Minibinder design against a DUF7007 domain-containing protein

The starting design is a 63-residue minibinder whose first two helices lie against a DUF7007 domain-containing protein from Oscillospiraceae, with a small contribution from its third. All structures and binding effects here are computed, and only experiments could confirm them.

Target sequence: MNWNMILPPETSPWGSVQYCEKVASGIFSVSTASHGGIMVYSELSPLFLPTAWNCGFSFSGWRCFEEDCDAPIVIRELLDRGVLCAPHGMSRAEYEHTIDQSIQHHHPKYWNARVRHEVRVHAAIKRAEEKFR

Starting binder: MRSLREARRFLRILLEELGSDEDTQYVLGTAKYREENGITPSDPASPEAAKIYKYFNLVLEEE

On binder helix 1, Phe10, Ile13, Leu14 and Leu18 cover the target's C-terminal helix from Ala124 to Phe132, while Glu17 pairs with target Arg127 and Lys131. On binder helix 2, Asp23 pairs with target Arg120, and Tyr33 sits among target Trp3, Ser25, Leu47 and Val83. Each candidate carries mutations to the parent sequence, meaning the best binder so far, which is replaced only when predicted binding improves.

1. Glu6Thr/Arg9Gln/Phe10Val alters residues surrounding target Phe132. Arg9 hydrogen-bonds to its backbone, and Phe10 also covers target Ala128 and Glu129. Predicted binding is reduced. All the replacements still touch Phe132, but the hydrogen bond and the other packing are gone, suggesting that shorter side chains cover this helix end less well.

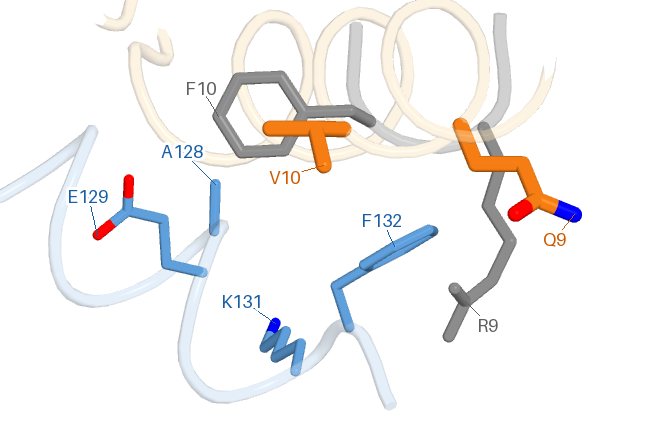
Phe10Val and Arg9Gln, with old side chains in gray and new ones in orange, beside target Ala128, Glu129, Lys131 and Phe132 in blue. Each close-up shows one of several predicted models, with close polar atoms joined by dashes; some don't hold up in repeat predictions, and the text doesn't count them.

2. Leu14Phe/Glu17His/Ile52Pro replaces Leu14 and Ile52, both against target Ile125, and the glutamate bridging target Arg127 and Lys131. By the model, this candidate is less likely to bind. Phe14 still packs against the target helix, but His17 forms no salt bridges and Pro52 only grazes the surface. Lost charge pairing and a proline within helix 3 are both plausible causes.

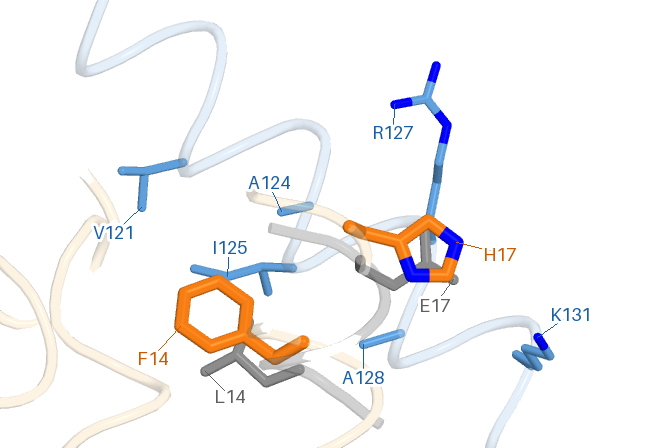
Glu17His and Leu14Phe near target Ala124, Ile125, Arg127 and Lys131.

3. Ile13Ser/Glu17Arg/Arg34Glu changes the same glutamate, along with Ile13, which rests on target Ala128, Lys131 and Phe132, and Arg34, which hydrogen-bonds to the backbone of target Arg81 and Gly82. Predicted binding is greatly reduced, and no reliable complex emerges. Arg17 probably faces repulsion from the target's basic residues, while glutamate cannot donate the hydrogen bonds that Arg34 does.

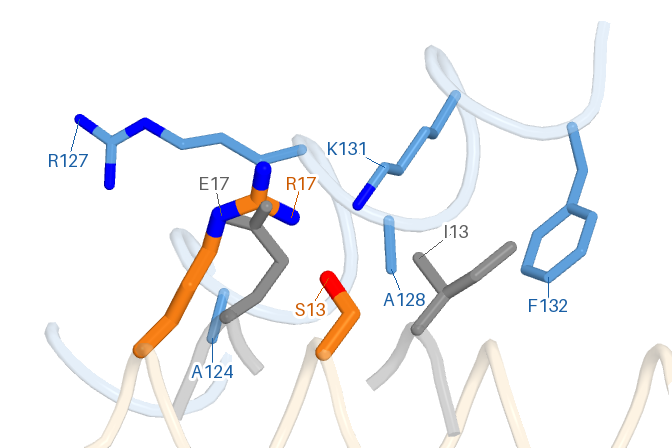
Glu17Arg and Ile13Ser with target Arg127, Ala128, Lys131 and Phe132.

4. Glu17Arg/Tyr33Val/Glu36Pro/Tyr55Phe combines that reversal at position 17 with changes to Tyr33 and Glu36, both touching target Trp3, and Tyr55, which skims target Phe132. The model finds binding far less likely and cannot place the binder with confidence. Beyond the charge mismatch, valine may underfill the tyrosine's site and proline may distort helix 2.

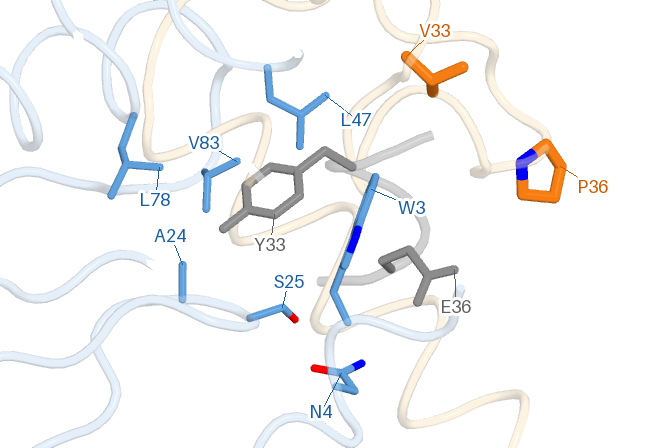
Tyr33Val and Glu36Pro overlaid on the parent's pose, near target Trp3, Asn4, Ser25 and Val83.

5. In Leu14Phe/Tyr26Phe/Ile39Met, the original Leu14 covers target Ala124, Ile125 and Ala128, Tyr26 touches target Arg81, His117 and Val121, and Ile39 brushes target Gly82 and Val83. Predicted binding is essentially unchanged. Phe14 trades Ala128 for Val121, Phe26 trades Val121 for target Leu47, Phe48 and Leu49, and Met39 packs more closely. The extra contact brings no evident benefit, and the parent sequence stays.

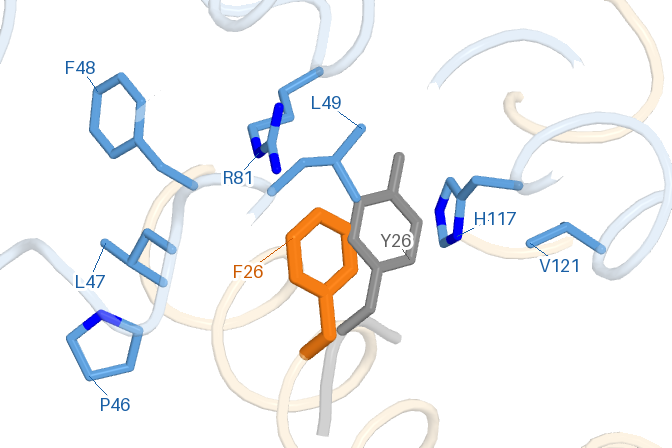
Tyr26Phe among target Leu47, Phe48, Leu49, Arg81 and His117.

6. Tyr33Arg/Asn37Val/Ala45Glu/Lys51Gln replaces Tyr33 and Asn37, which hydrogen-bond to target Ser25, plus two residues at the interface's margin. By the model, binding is about as likely as before, so nothing is carried forward. The binder shifts, bringing Arg33 onto target Val121 and Val37 onto target Ile125 while giving up packing on target Arg81. The new arrangement may compensate for what is lost.

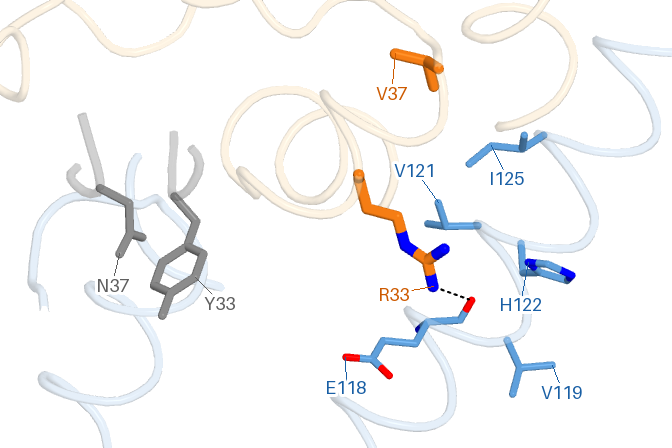
Tyr33Arg and Asn37Val near target Val121, His122 and Ile125, with the parent overlaid on the new pose.

7. Arg9Ser/Tyr33Pro/Glu36Asp/Ile39Gln affects Arg9 at target Phe132, Tyr33 and Glu36 at target Trp3, and Ile39 near target Val83. Predicted binding is sharply reduced. With no dependable pose the cause is uncertain, though Pro33 both removes an aromatic ring and is likely to disrupt helix 2.

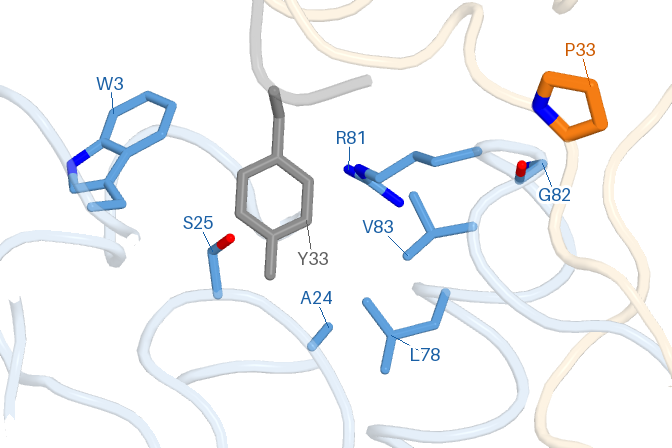
Tyr33Pro superimposed on the parent's pose, with target Trp3, Ser25 and Val83.

8. Ile13Leu/Tyr26Arg/Asn37Gln changes Ile13 on the target's C-terminal helix, Tyr26 between target Arg81, His117 and Val121, and Asn37 at target Ser25. Predicted binding is improved, and this becomes the parent sequence. Leu13 keeps the same partners, Gln37 hydrogen-bonds to target Asn4 and Ser25, and Arg26 lies along target Pro46, Leu47 and Leu49 despite the like charge of Arg81 nearby. The new helix 2 contacts may explain the gain, but no mutation is tested alone.

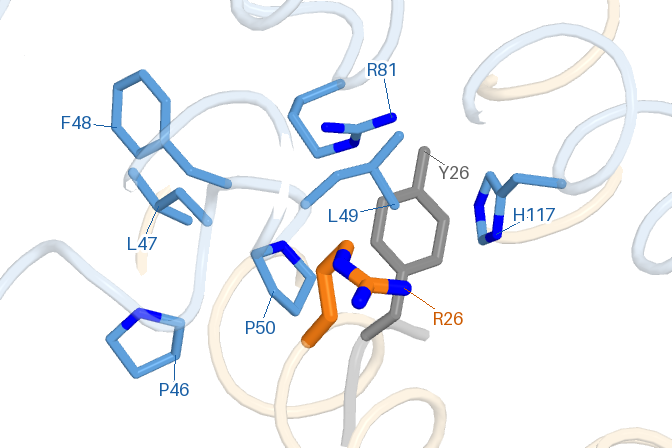
Tyr26Arg beside target Pro46, Leu47, Leu49 and Arg81.

9. Glu17Val/Asp23Leu/Gly29Asp/Thr30Arg replaces the acids paired with target Lys131 and Arg120, along with Gly29 near target Leu47 and Thr30 on target Arg81. This candidate is much less likely to bind, by the model, and its placement is unresolved. Neither hydrophobic replacement can form a salt bridge, and Arg30 probably crowds more positive charge around Arg81.

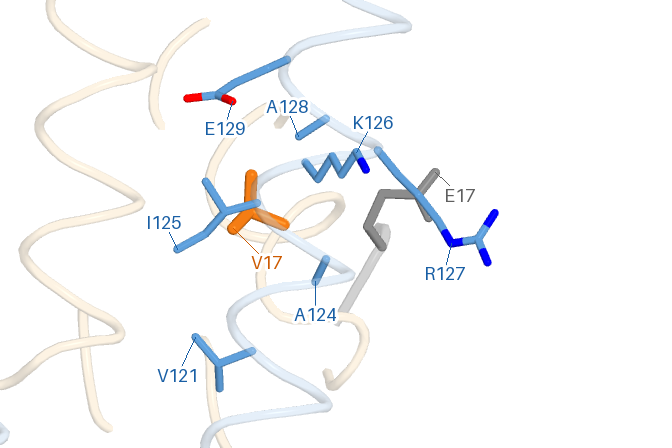
Glu17Val overlaid on the parent's pose, facing target Ala124, Arg127 and Ala128.

10. Leu13Phe/Leu14Asp/Glu22Asp/Ala45Gly alters the leucines around target Ala128, Glu22 on target Pro50, and Ala45, whose backbone hydrogen-bonds to target Arg92. A large reduction in predicted binding follows, with no trustworthy structure. A likely cost is burying the charge of Asp14 against a nonpolar helix face.

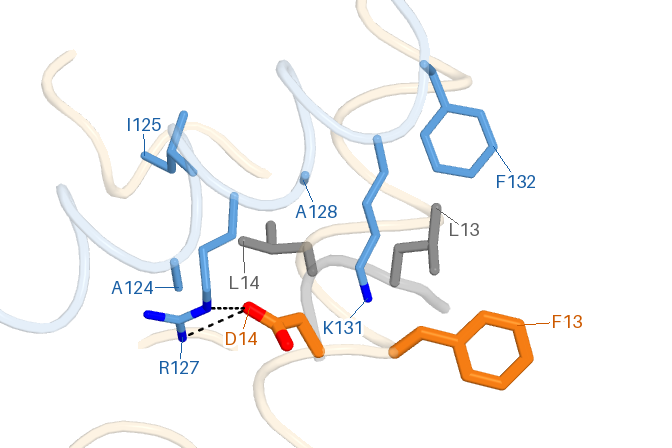
Leu14Asp and Leu13Phe with target Ala124, Ile125, Ala128 and Phe132.

11. Phe10Val/Leu13Trp/Arg34Glu changes Phe10 and Leu13, both on target Ala128 and Phe132, and the arginine bonded to the backbone of target Arg81 and Gly82. Modelled binding is greatly reduced, and the binder finds no clear position. Valine may leave a gap, tryptophan may be too bulky, and glutamate is a poor partner for backbone carbonyls.

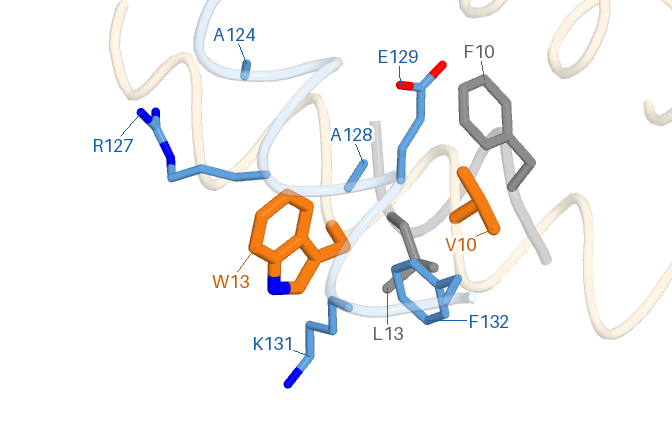
Leu13Trp and Phe10Val near target Ala128, Glu129, Lys131 and Phe132.

12. Leu13Val/Arg26Tyr/Ser46Met shortens Leu13 at target Phe132, reverts Arg26 beside target Leu47, and replaces Ser46, loosely adjacent to target Gly82 and Arg92. The model rates binding as less likely. Val13 no longer reaches Phe132, Tyr26 returns to its original partners, Met46 makes little contact, and binder Arg9 loses its hydrogen bonds to the target backbone. This is consistent with Leu13, Arg26 or both being useful.

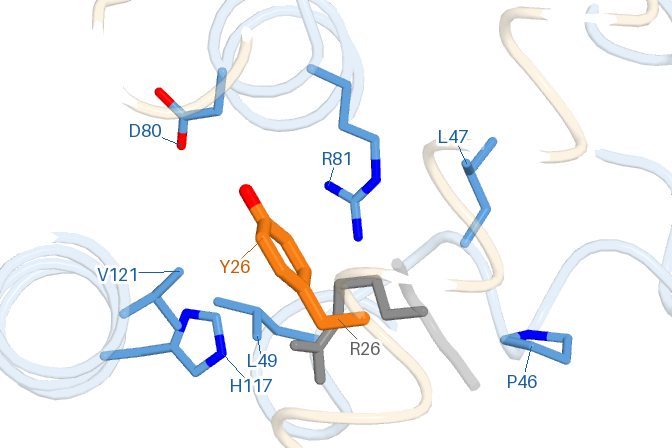
Arg26Tyr among target Pro46, Leu47, Arg81, His117 and Val121.

13. Phe10Gly/Tyr33Asp/Lys51Phe replaces the ring on target Phe132, the ring among target Trp3, Leu44, Leu47 and Val83, and a lysine on target Ile125. Predicted binding is severely reduced. No pose is reliable, but stripping aromatic packing from both main helices at once is a reasonable explanation.

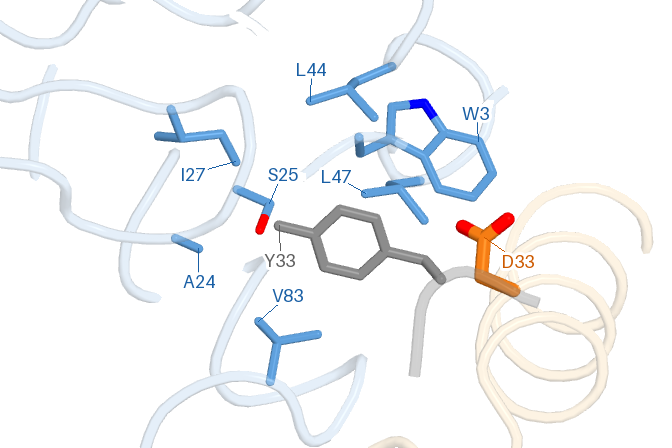
Tyr33Asp superimposed on the parent's pose, among target Trp3, Ser25, Leu44, Leu47 and Val83.

14. Gly29Glu/Glu36Gln/Ser46Asp changes Gly29 and Ser46, both in faint contact with the target, and Glu36, which hydrogen-bonds to target Trp3 and Asn4. Predicted binding stays about level, and the parent sequence is kept. Glu29 touches target Pro46, Gln36 adds a hydrogen bond to the backbone of target Met1, and Asp46 pairs with target Arg92. These polar contacts may only repay the cost of displacing water.

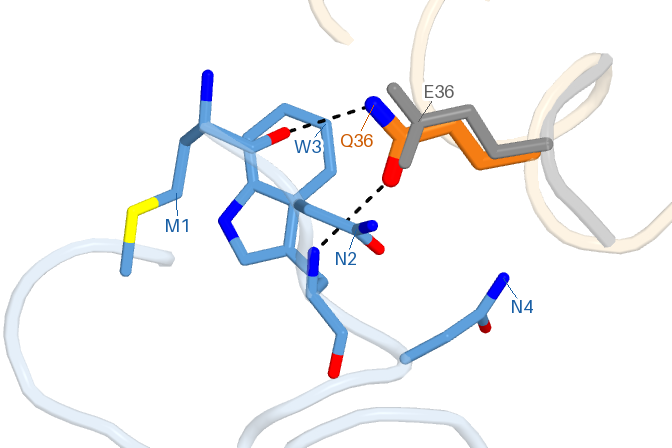
Glu36Gln beside target Met1, Asn2, Trp3 and Asn4.

15. Gly29Met/Pro44Tyr/Ala49Ile/Glu61Ser involves Gly29, just within reach of target Leu47, Ala49, which skims the region of target Arg81, and two residues without lasting contacts. This candidate is more likely to bind, by the model, and becomes the parent sequence. Met29 nestles among target Trp3, Leu44, Pro46 and Leu47, and Tyr44 covers the target loop from Gly82 to Cys85. Ile49 and Ser61 make little or no contact, so the added packing at 29 and 44 is the likeliest reason.

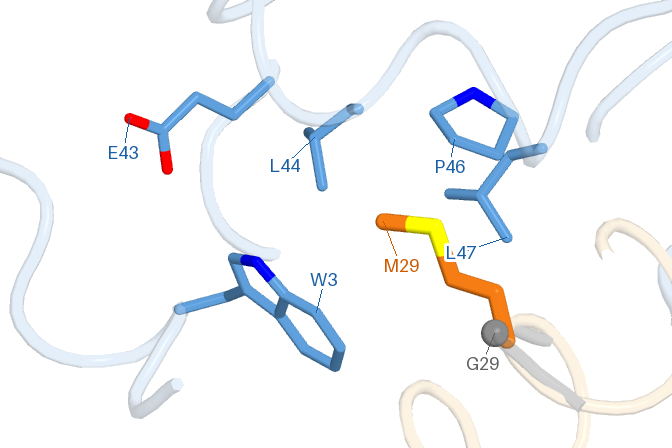
Gly29Met with target Trp3, Leu44, Pro46 and Leu47.

16. Val27Phe/Glu35Met/Glu48Ala replaces two helix 2 residues with no consistent partner, plus Glu48, which hydrogen-bonds to target His122 and touches target Ile125. Predicted binding improves, and all three mutations are carried forward. Phe27 reaches target Val121, Met35 stays off the interface, and Ala48 gives up the glutamate's contacts. New nonpolar packing may outweigh the lost hydrogen bond.

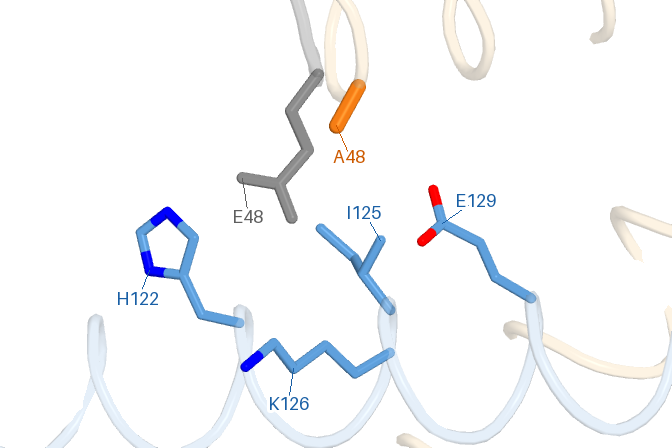
Glu48Ala near target His122, Ile125 and Glu129.

17. Leu14Arg/Glu36Arg/Lys51Ala changes Leu14 on target Ile125 and Ala128, Glu36 at the target's N-terminus, and Lys51, which grazes target Phe132. By the model, binding becomes far less likely. Both arginines still contact those regions and Ala51 makes no lasting contact, but binder Leu18 and Phe27 lose their packing around target Val121. A long, charged side chain at 14 may pry this hydrophobic cluster apart.

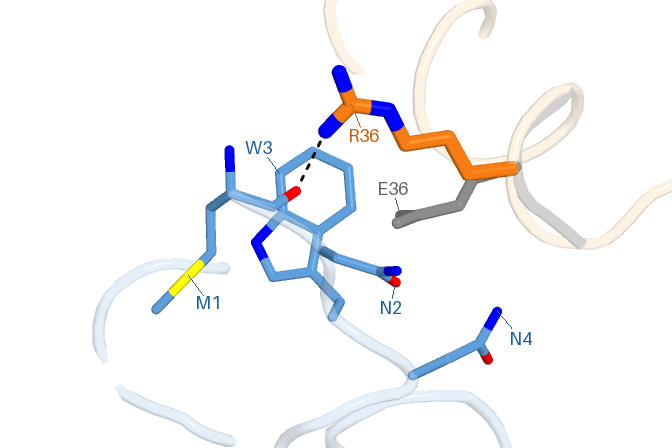
Glu36Arg beside target Met1, Asn2, Trp3 and Asn4.

18. Glu36His/Ile52Val/Tyr53Asn alters Glu36, hydrogen-bonded to target Asn2, Trp3 and Asn4, together with Ile52 on target Ile125 and Tyr53, which brushes target Arg81. Predicted binding is reduced. His36 keeps its packing but loses the hydrogen bonds, while Val52 and Asn53 keep their predecessors' contacts. That points tentatively to position 36, although losing Tyr53 could also affect the binder's own fold.

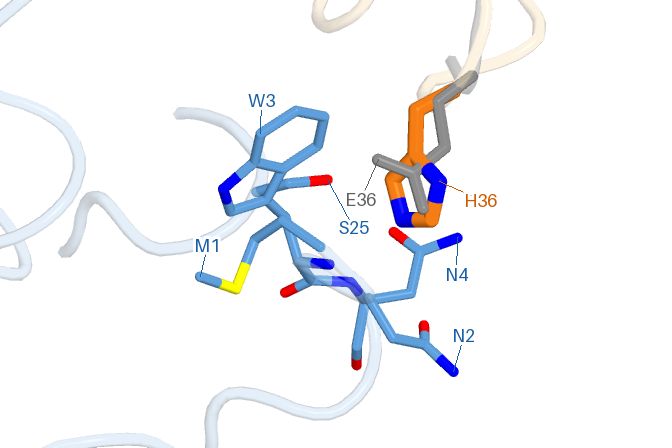
Glu36His with target Asn2, Trp3, Asn4 and Ser25.

19. Thr24Ser/Ile52Val/Phe56Leu trims three side chains, of which only Ile52, on target Ile125, is steadily at the interface. The model finds this candidate more likely to bind, making it the parent sequence. Val52 keeps that contact, while Ser24 and Leu56 make none. Elsewhere, binder Leu14 gains target Ala124 and binder Asp23 hydrogen-bonds to target His117. The mutated residues' contacts do not explain the gain, though the helices may settle differently.

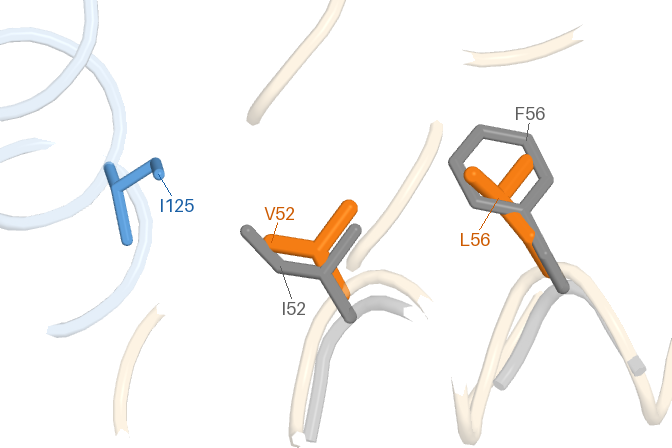
Ile52Val and Phe56Leu with target Ile125.

Candidate 19 is the best design overall, with a confidently modelled interface and greatly improved predicted binding relative to the start. It accumulates the mutations of candidates 8, 15, 16 and 19.

Final binder: MRSLREARRFLRLLLEELGSDEDSQRFLMTAKYRMEQGITPSDYASPAIAKVYKYLNLVLSEE

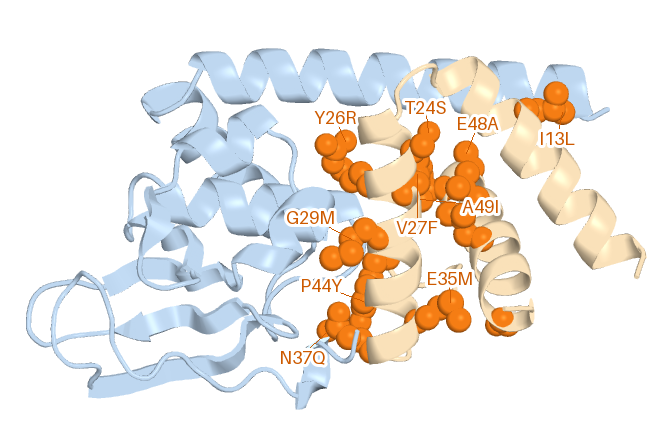
The final complex, with the target in pale blue, the binder in pale orange and side chains that differ from the start as orange spheres.

Along the target's C-terminal helix, the predictions favor a hydrophobic face bordered by complementary charges. Binder Phe10, Leu13, Leu14, Leu18, Phe27 and Val52 cover the stretch from target Val121 to Phe132. Acids at binder positions 17 and 23 meet target Arg127, Lys131 and Arg120, and binder Arg9 hydrogen-bonds to the backbone at the helix's end.

Around target Trp3, Leu47 and Val83, they favor large nonpolar or aromatic side chains, as in binder Met29, Tyr33 and Tyr44, with hydrogen bonds to the target backbone from binder Arg26, Arg34 and a glutamate or glutamine at 36.

Because mutations come in groups, individual preferences remain inferences. The predictions argue against charge at binder position 14, losing the acid at 17, small residues at 10, glutamate at 34 and proline within the helices. Tyr33 appears worth keeping, since the only candidate that replaces it without reducing predicted binding adopts a different pose.